The starting design was a 70-residue minibinder, and it had no settled place on its target, a thioesterase from Nocardiaceae: modelling could not position it with any confidence. All structures and binding effects described here were computed rather than measured, and they could be wrong.

Target sequence: MSAPRTGPHSGRSNAARTTAPGAPRTGAAARHVADRTLRLALEVIDGRRQAASLRAVLAPSVVGLVRALSTAAVPGRSLGAAVVRTVHVRPVGDDTDDVEMFGTYTRGNRVFAVAGRLTARRSAATPAWTLTALRLS

Starting binder: MWKYYIRIGGDEDYTEEELEELAKKSSDVIAIKAKSSLEGLDKVVEVLNKLAEEGYDPDDISLISKKEEE

The two are predicted to dock like this:
Amino acid sequence: MSAPRTGPHSGRSNAARTTAPGAPRTGAAARHVADRTLRLALEVIDGRRQAASLRAVLAPSVVGLVRALSTAAVPGRSLGAAVVRTVHVRPVGDDTDDVEMFGTYTRGNRVFAVAGRLTARRSAATPAWTLTALRLS
Amino acid sequence: MWKYYIRIGGDEDYTEEELEELAKKSSDVIAIKAKSSLEGLDKVVEVLNKLAEEGYDPDDISLISKKEEE
């Protein structure tokens, strides 16, 4: 679905380049979660998914936001469904696994920006994040 | 205080001081300050929308967030 190879090719971070062989990349995991979560949030905004179905991955304030947007006039709604194009994540700081995300989506031929924050939840096996802030144009 | 630097192009590692200096004299680095995370994200979205309207590829844009101790 959103598998063009454009995202990670243009920039190398020292962390991504120096990640130990065979170890999972924390940045790649966070980016994957950000990309998937953004797609699901936009599906709610477009009326194709119920906001309540995302309570496990969206904070309550964000659930409320996407639910409200699903019945509101949003920029470009008449141009078509939102399609995620790019997603980037950046660490919030050295002492947390929280990340901020930003990216773009299109409706028709119009490009829109999005930004947000993923707050890390610890787990024994798999990093988990909750989207705790979301901003759209 | 939350600081963000939006940088167009390049992959050099700059210190925060270097990014501040570049932001003063180049449009390739945009410095953003905010009192809260939500204010900061609003400002970042505003800048990213402007860059998207100008035709910049988001994959050529780097975001560096710094949370000050304040």
């Amino acid at each position: 679905m959103s598998a063009p190879r454009t995202g990670p090719h243009s920039g190398r971070s020292n962390a991504a380049r120096t990640t130990a062989p065979g170890a999972p990349r924390t940045g790649a995991a966070a980016r994957h979660v950000a990309d998937r979560t953004l797609r699901l949030a936009l599906e709610v905004i477009d009326g194709r998914r119920q906001a309540a179905s995302l309570r496990a991955v969206l904070a309550p304030s964000v659930v409320g936001l996407v639910r409200a947007l699903s019945t509101a006039a949003v920029p470009g709604r008449s141009l078509g469904a939102a399609v995620v194009r790019t997603v980037h994540v950046r660490p919030v700081g050295d002492d947390t696994d929280d990340v901020e995300m930003f990216g773009t989506y299109t409706r028709g031929n119009r490009v829109f920006a999005v930004a947000g924050r993923l707050t890390a939840r610890r787990s024994a096996a798999t990093p988990a994040w909750t989207l705790t802030a979301l901003r759209l144009s | 205080m939350w600081k963000y630097y939006i940088r167009i192009g390049g992959d050099e590692d700059y210190t925060e001081e270097e990014l501040e200096e570049l932001a003063k004299k180049s449009s390739d680095v945009i410095a953003i300050k905010a009192k809260s995370s939500l204010e900061g994200l609003d400002k970042v979205v505003e800048v990213l929308n402007k860059l998207a309207e100008e035709g910049y590829d988001p994959d050529d844009i780097s975001l560096i967030s710094k949370k000050e101790e304040e």

Each candidate was made by editing the reference, meaning the best design up to that point, and was then compared with it.

The first candidate carried L63R, in the binder's third strand, and predicted affinity went up. The new arginine made no steady contact with the target, so the interface offered no explanation for the gain. This candidate became the reference.

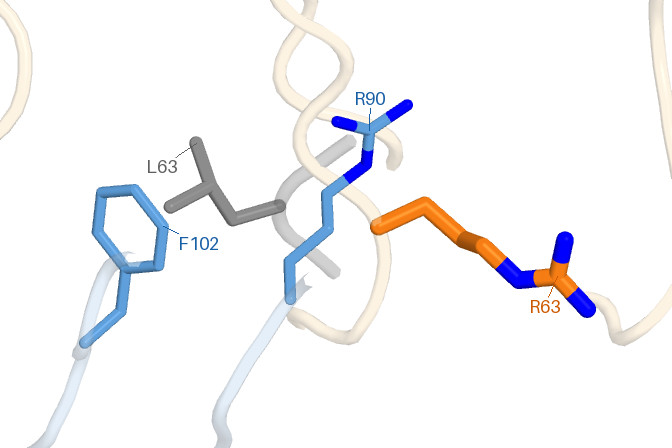
L63R near target R90 and F102, with the old side chain in gray, the new one in orange and target residues in blue. Dashes in these pictures mark polar contacts in a single prediction; a bond that most other predictions lack is treated as absent in the text.

S37R+L38D+R63V+S65V seemed to enhance affinity in the model, and all four edits were kept. In the binder's second helix, S37 and L38 had only grazed the target. Now R37 lay against target V92 and R117, formed a salt bridge with D98 and made a backbone hydrogen bond to R117, despite the nearby like charge. Binder D38 paired with target R117 and R135.

Binder V63 and V65, at positions that had offered little before, both settled against target F102, and V63 made a backbone hydrogen bond to R90. The pose shifted, and binder I64 left F102. Matching charges and covering an aromatic ring both make chemical sense, but no single edit could be credited.

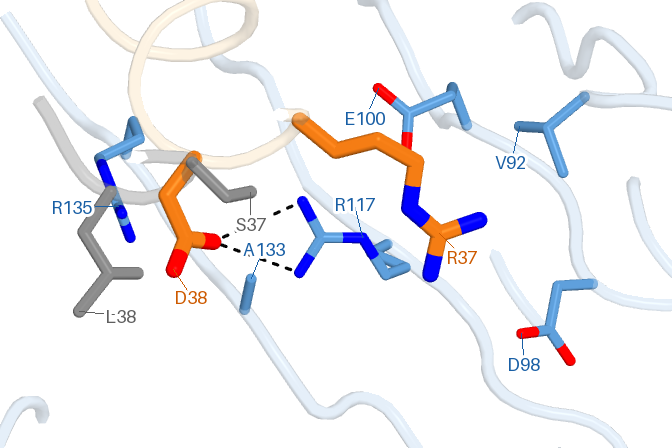
S37R+L38D with target V92, D98, E100, R117, A133 and R135.

Judged against the reference, L48M had a firmer predicted hold. This second-helix side chain moved from target F102 to A113, perhaps because flexible, unbranched methionine fitted the surface more easily. The edit was carried forward.

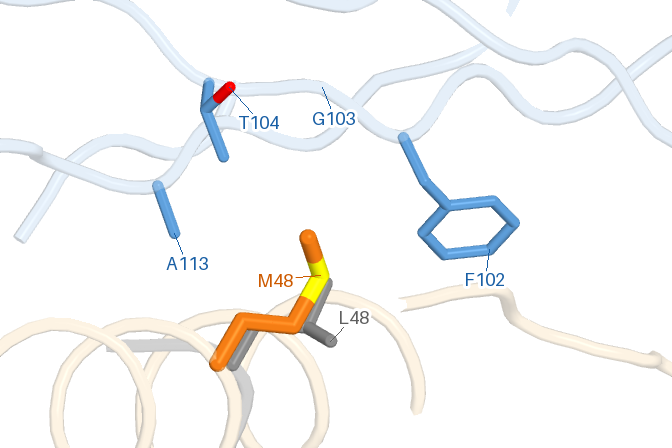
L48M with target F102, G103, T104 and A113.

With V65I, predicted binding improved. In the loop after the third strand, valine had touched only target F102, whereas isoleucine also reached R90 and E100. Binder L41 gained contact with target R117, and M48 with F102. One extra carbon appeared to fill out the interface, and I65 stayed.

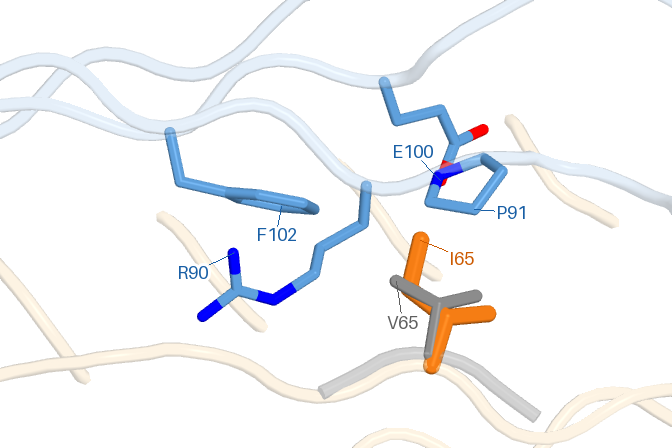
V65I with target R90, P91, E100 and F102.

The computed verdict on W2R+D42E+V45L+P58S was strongly detrimental. The binder no longer had a reliable pose. In the reference, W2 had rested on target V92, D42 had paired with R135, V45 had sat on A113, V114 and R135, and P58 had lain against R85, T104 and V111. With four contact points altered together, the cause could not be singled out.

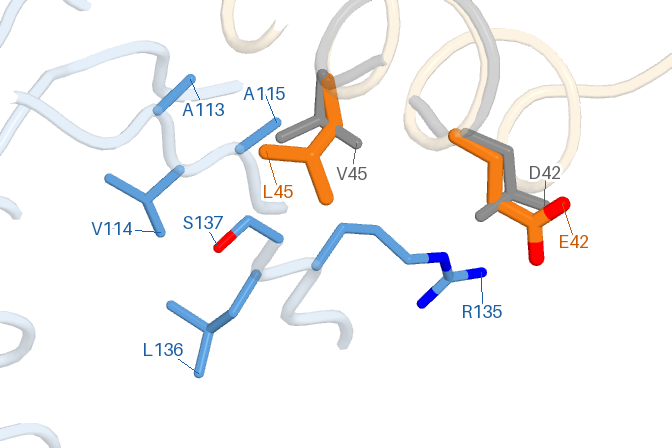
V45L+D42E, laid onto the earlier design's pose, with target A113, V114, A115, R135, L136 and S137.

For D38E+D42L+I61V+S62D, predicted affinity fell steeply. Binder E38 kept the salt bridge to target R117 but not to R135, and L42 could touch R135 but not pair with its charge. There were gains, including a backbone hydrogen bond from binder V61 to target H88 and a salt bridge from D62 to R90, while binder R37 and V63 each lost a backbone hydrogen bond. Leaving target R135 without either acidic partner was a plausible cost.

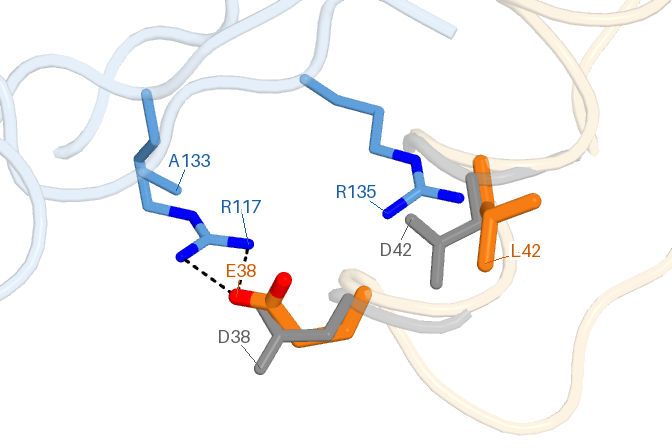
D38E+D42L with target R117, A133 and R135.

R37K+D38E+D42A+I65F seemed to diminish modelled affinity greatly. No dependable pose remained. The edits had again changed both of the binder's partners for target R135, along with the arginine beside V92 and R117 and the isoleucine on R90, E100 and F102. Any of these could have mattered.

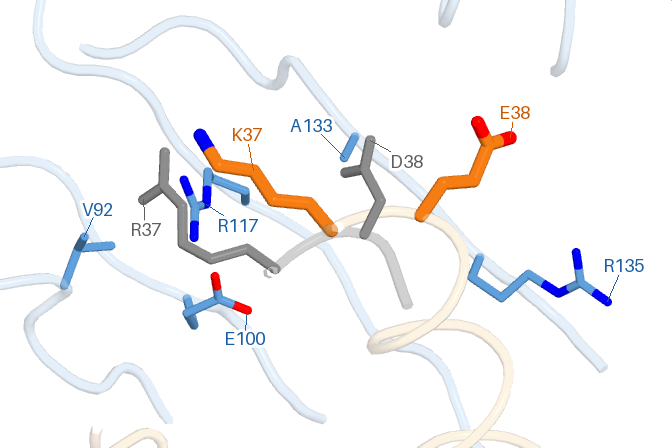
R37K+D38E with target V92, E100, R117, A133 and R135.

D38E alone had a looser predicted hold than the reference. Aspartate had bridged both target R117 and R135, while glutamate reached only R117. Binder R37 also lost its backbone hydrogen bond to target R117, and M48 left F102. With the charge unchanged, the extra length probably put the carboxylate in a poorer position. The drop was milder than in the two combinations containing D38E, suggesting that their other edits added to the damage.

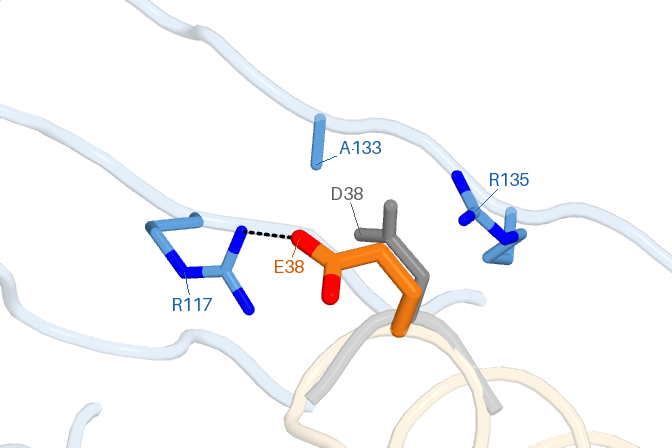
D38E with target R117, A133 and R135.

With V44T, predicted binding stayed about the same. Threonine, shaped much like valine, kept this second-helix position against target F102. Among small adjustments nearby, binder N49 traded contact with target A113 for a hydrogen bond to S137. The hydroxyl seemed tolerable, but the reference kept V44.

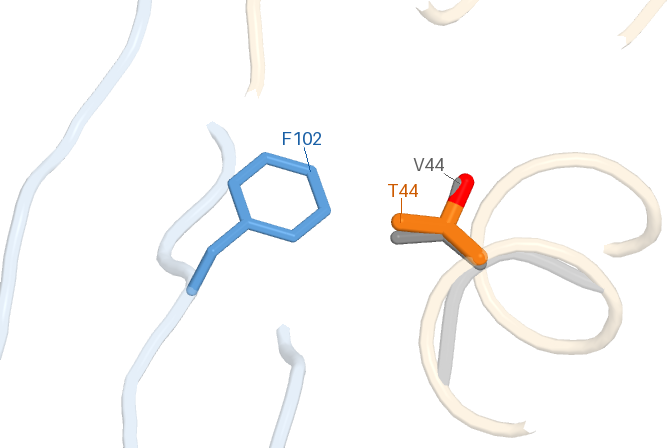
V44T with target F102.

D38Y was predicted to be highly detrimental. Tyrosine lay against target A133 and R135 but gave up both of aspartate's salt bridges. Binder L41 moved from target R117 to R135, M48 left F102, and V63 lost a backbone hydrogen bond to H88. Added bulk apparently could not replace a negative charge between two arginines.

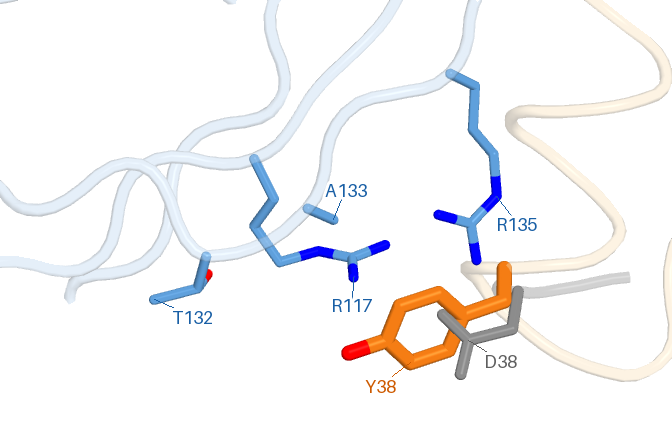
D38Y with target R117, T132, A133 and R135.

K66P sent predicted affinity up, and became the reference. Neither residue at this loop position touched the target steadily, but the pose shifted. Binder Y4 came against target E100, W2 left V92, and R37 no longer pressed its positive side chain against R117. Proline restricts the backbone and may have steadied the loop beside binder I65, though any such effect was indirect.

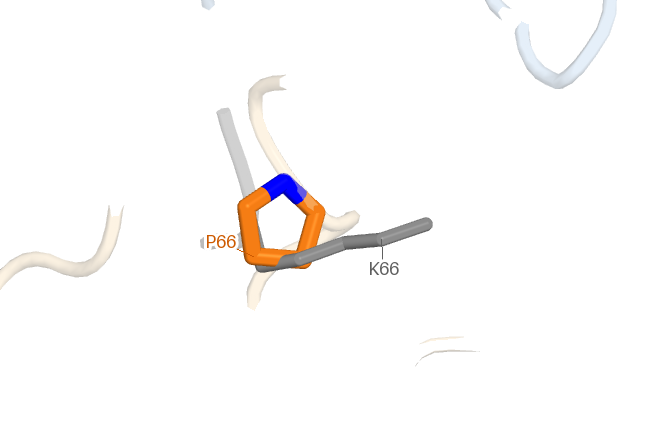
K66P, with the old binder laid onto the new pose and no target residue close enough to draw.

Y14W+R37E+M48F+P58L seemed to cut predicted affinity sharply. The model could no longer place the binder confidently. Binder Y14 had made no steady contact, but R37 had by now been paired with target E100, so reversing its charge risked repulsion. Binder M48, on target A113, and P58, on R85, T104 and V111, both became bulkier. The individual effects could not be separated.

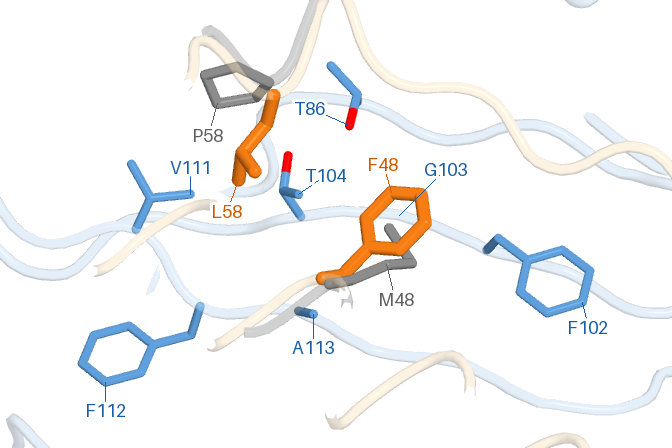
P58L+M48F, laid onto the earlier design's pose, with target T86, F102, G103, T104, V111, F112 and A113.

Against the reference, the predicted hold of K25A was neither firmer nor looser. The pose shifted, but this first-helix position had no lasting target contact as lysine or alanine. The edit was not kept.

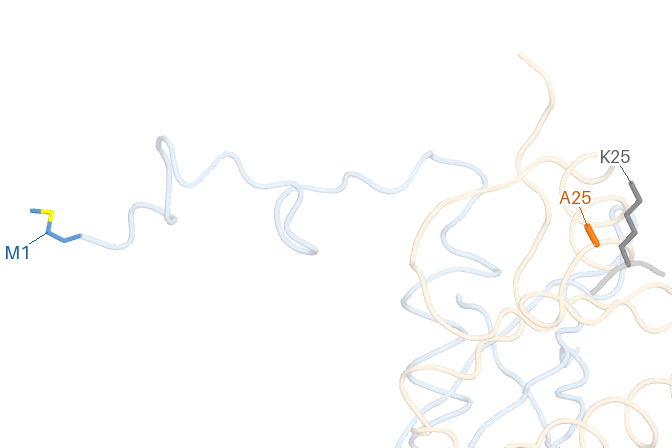
K25A with target M1.

With D38K+V63Y, predicted binding deteriorated badly. Binder K38 replaced the salt bridges to target R117 and R135 with a positive charge next to R135. Binder Y63 still touched target F102 but lacked valine's backbone hydrogen bond to R90. As the pose moved, binder Y4 lost target E100 and R37 lost V92. The charge reversal fitted the earlier results at position 38, although the tyrosine may have shared the blame.

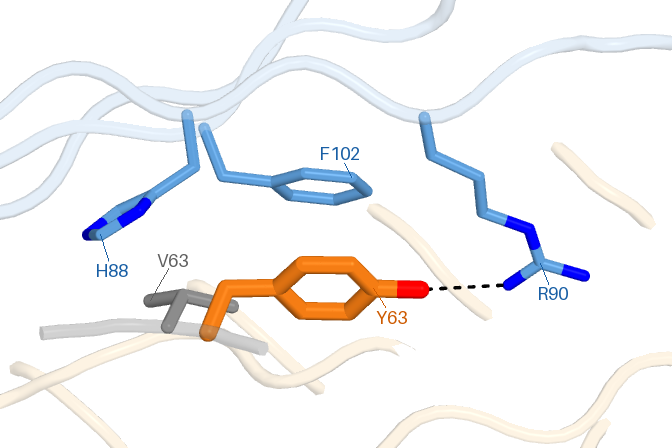
V63Y with target H88, R90 and F102.

The computed verdict on R7D was inconsequential. Neither side chain at this first-strand position engaged the target steadily. The pose shifted and binder S62 gained a hydrogen bond to target R90, with no clear benefit, so the reference stood.

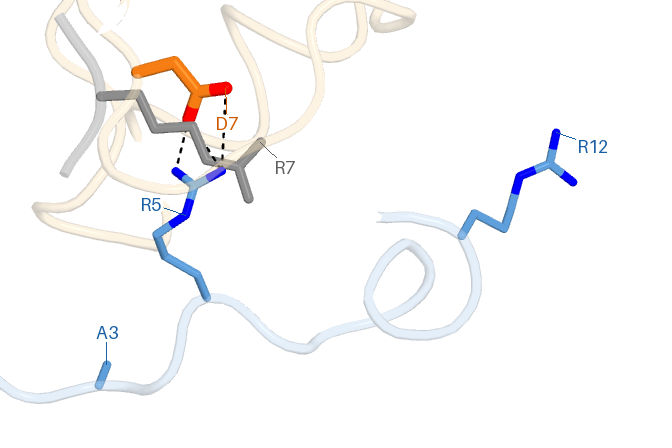
R7D with target A3, R5 and R12.

For A52L+E70N, predicted affinity rose, and both edits were kept. In the second helix, alanine had reached only target V111, whereas leucine spread across T104, V111, F112 and A113. Binder position 70 had no steady contact before or after. The fuller packing was the likelier explanation, though A52L was not tested alone.

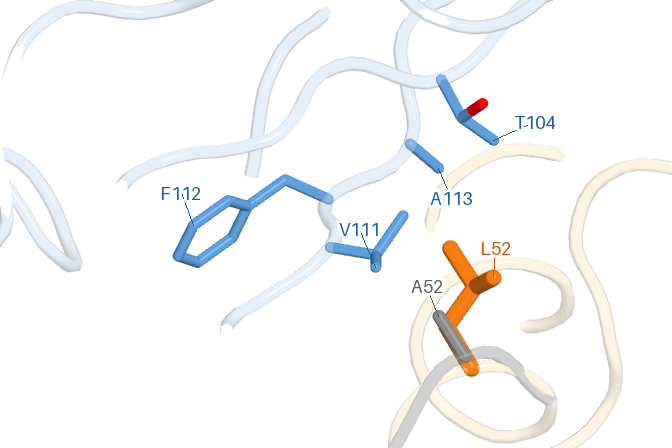
A52L with target T104, V111, F112 and A113.

L52I seemed to leave modelled affinity roughly intact. Isoleucine touched only target V111, giving up T104, F112 and A113, and binder P58 also lost T104. The contacts did not explain why this cost so little, and the result cautioned against treating each of leucine's contacts as essential. The reference kept L52.

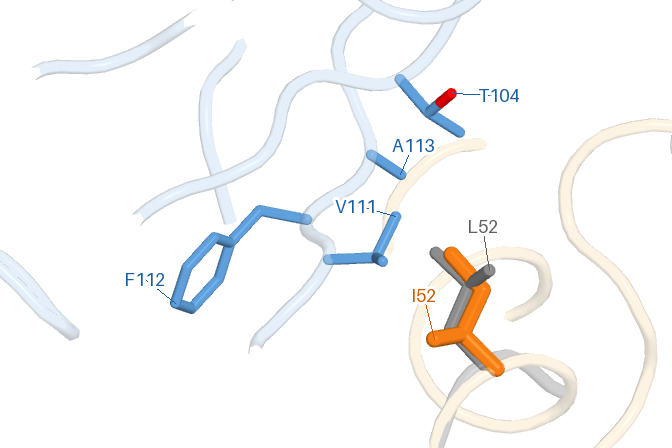
L52I, with the old binder laid onto the new pose, beside target T104, V111, F112 and A113.

The best design overall was therefore the A52L+E70N candidate, which differed from the start by S37R+L38D+L48M+A52L+L63V+S65I+K66P+E70N. It had a confidently modelled interface and was predicted to bind far better than the starting design.

Final binder: MWKYYIRIGGDEDYTEEELEELAKKSSDVIAIKAKSRDEGLDKVVEVMNKLLEEGYDPDDISVIIPKEEN

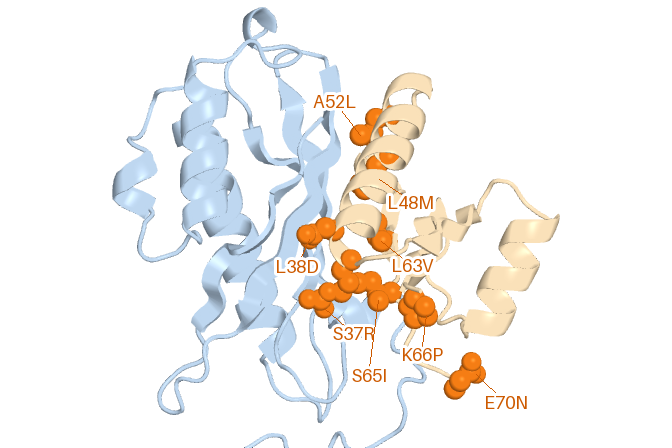
The final complex, with the target in pale blue, the binder in pale orange and side chains that differ from the start as orange spheres.

On this target, the predictions favor a binder that covers the strands around F102 and A113 with mostly medium-sized nonpolar side chains. Binder L41, V44, V63, I65 and Y4 surrounded target F102, while V45, M48 and L52 covered A113 and its neighbors, and P58 lay on T104 and V111. Isoleucine did better than valine at 65, and methionine better than leucine at 48. Threonine at 44 and isoleucine at 52 were tolerated. Hydrogen bonds completed the fit, from binder V63's strand to target H88 and R90, from N49 to the A113 backbone, and from Y4 to E100. Proline was favored at 66 without any steady contact of its own.

Around that nonpolar center, the predictions favor matched charges. The clearest preference was for aspartate at binder position 38, short enough to pair with both target R117 and R135. Binder D42 also paired with target R135, D57 and D59 with R85, and R37 with E100, though none of these was changed alone. The things to avoid are a longer, aromatic or positive side chain at 38 and, with less certainty because they came in combinations, removing the acid at 42, reversing the charge at 37, or putting aromatic bulk at 48, 63 or 65.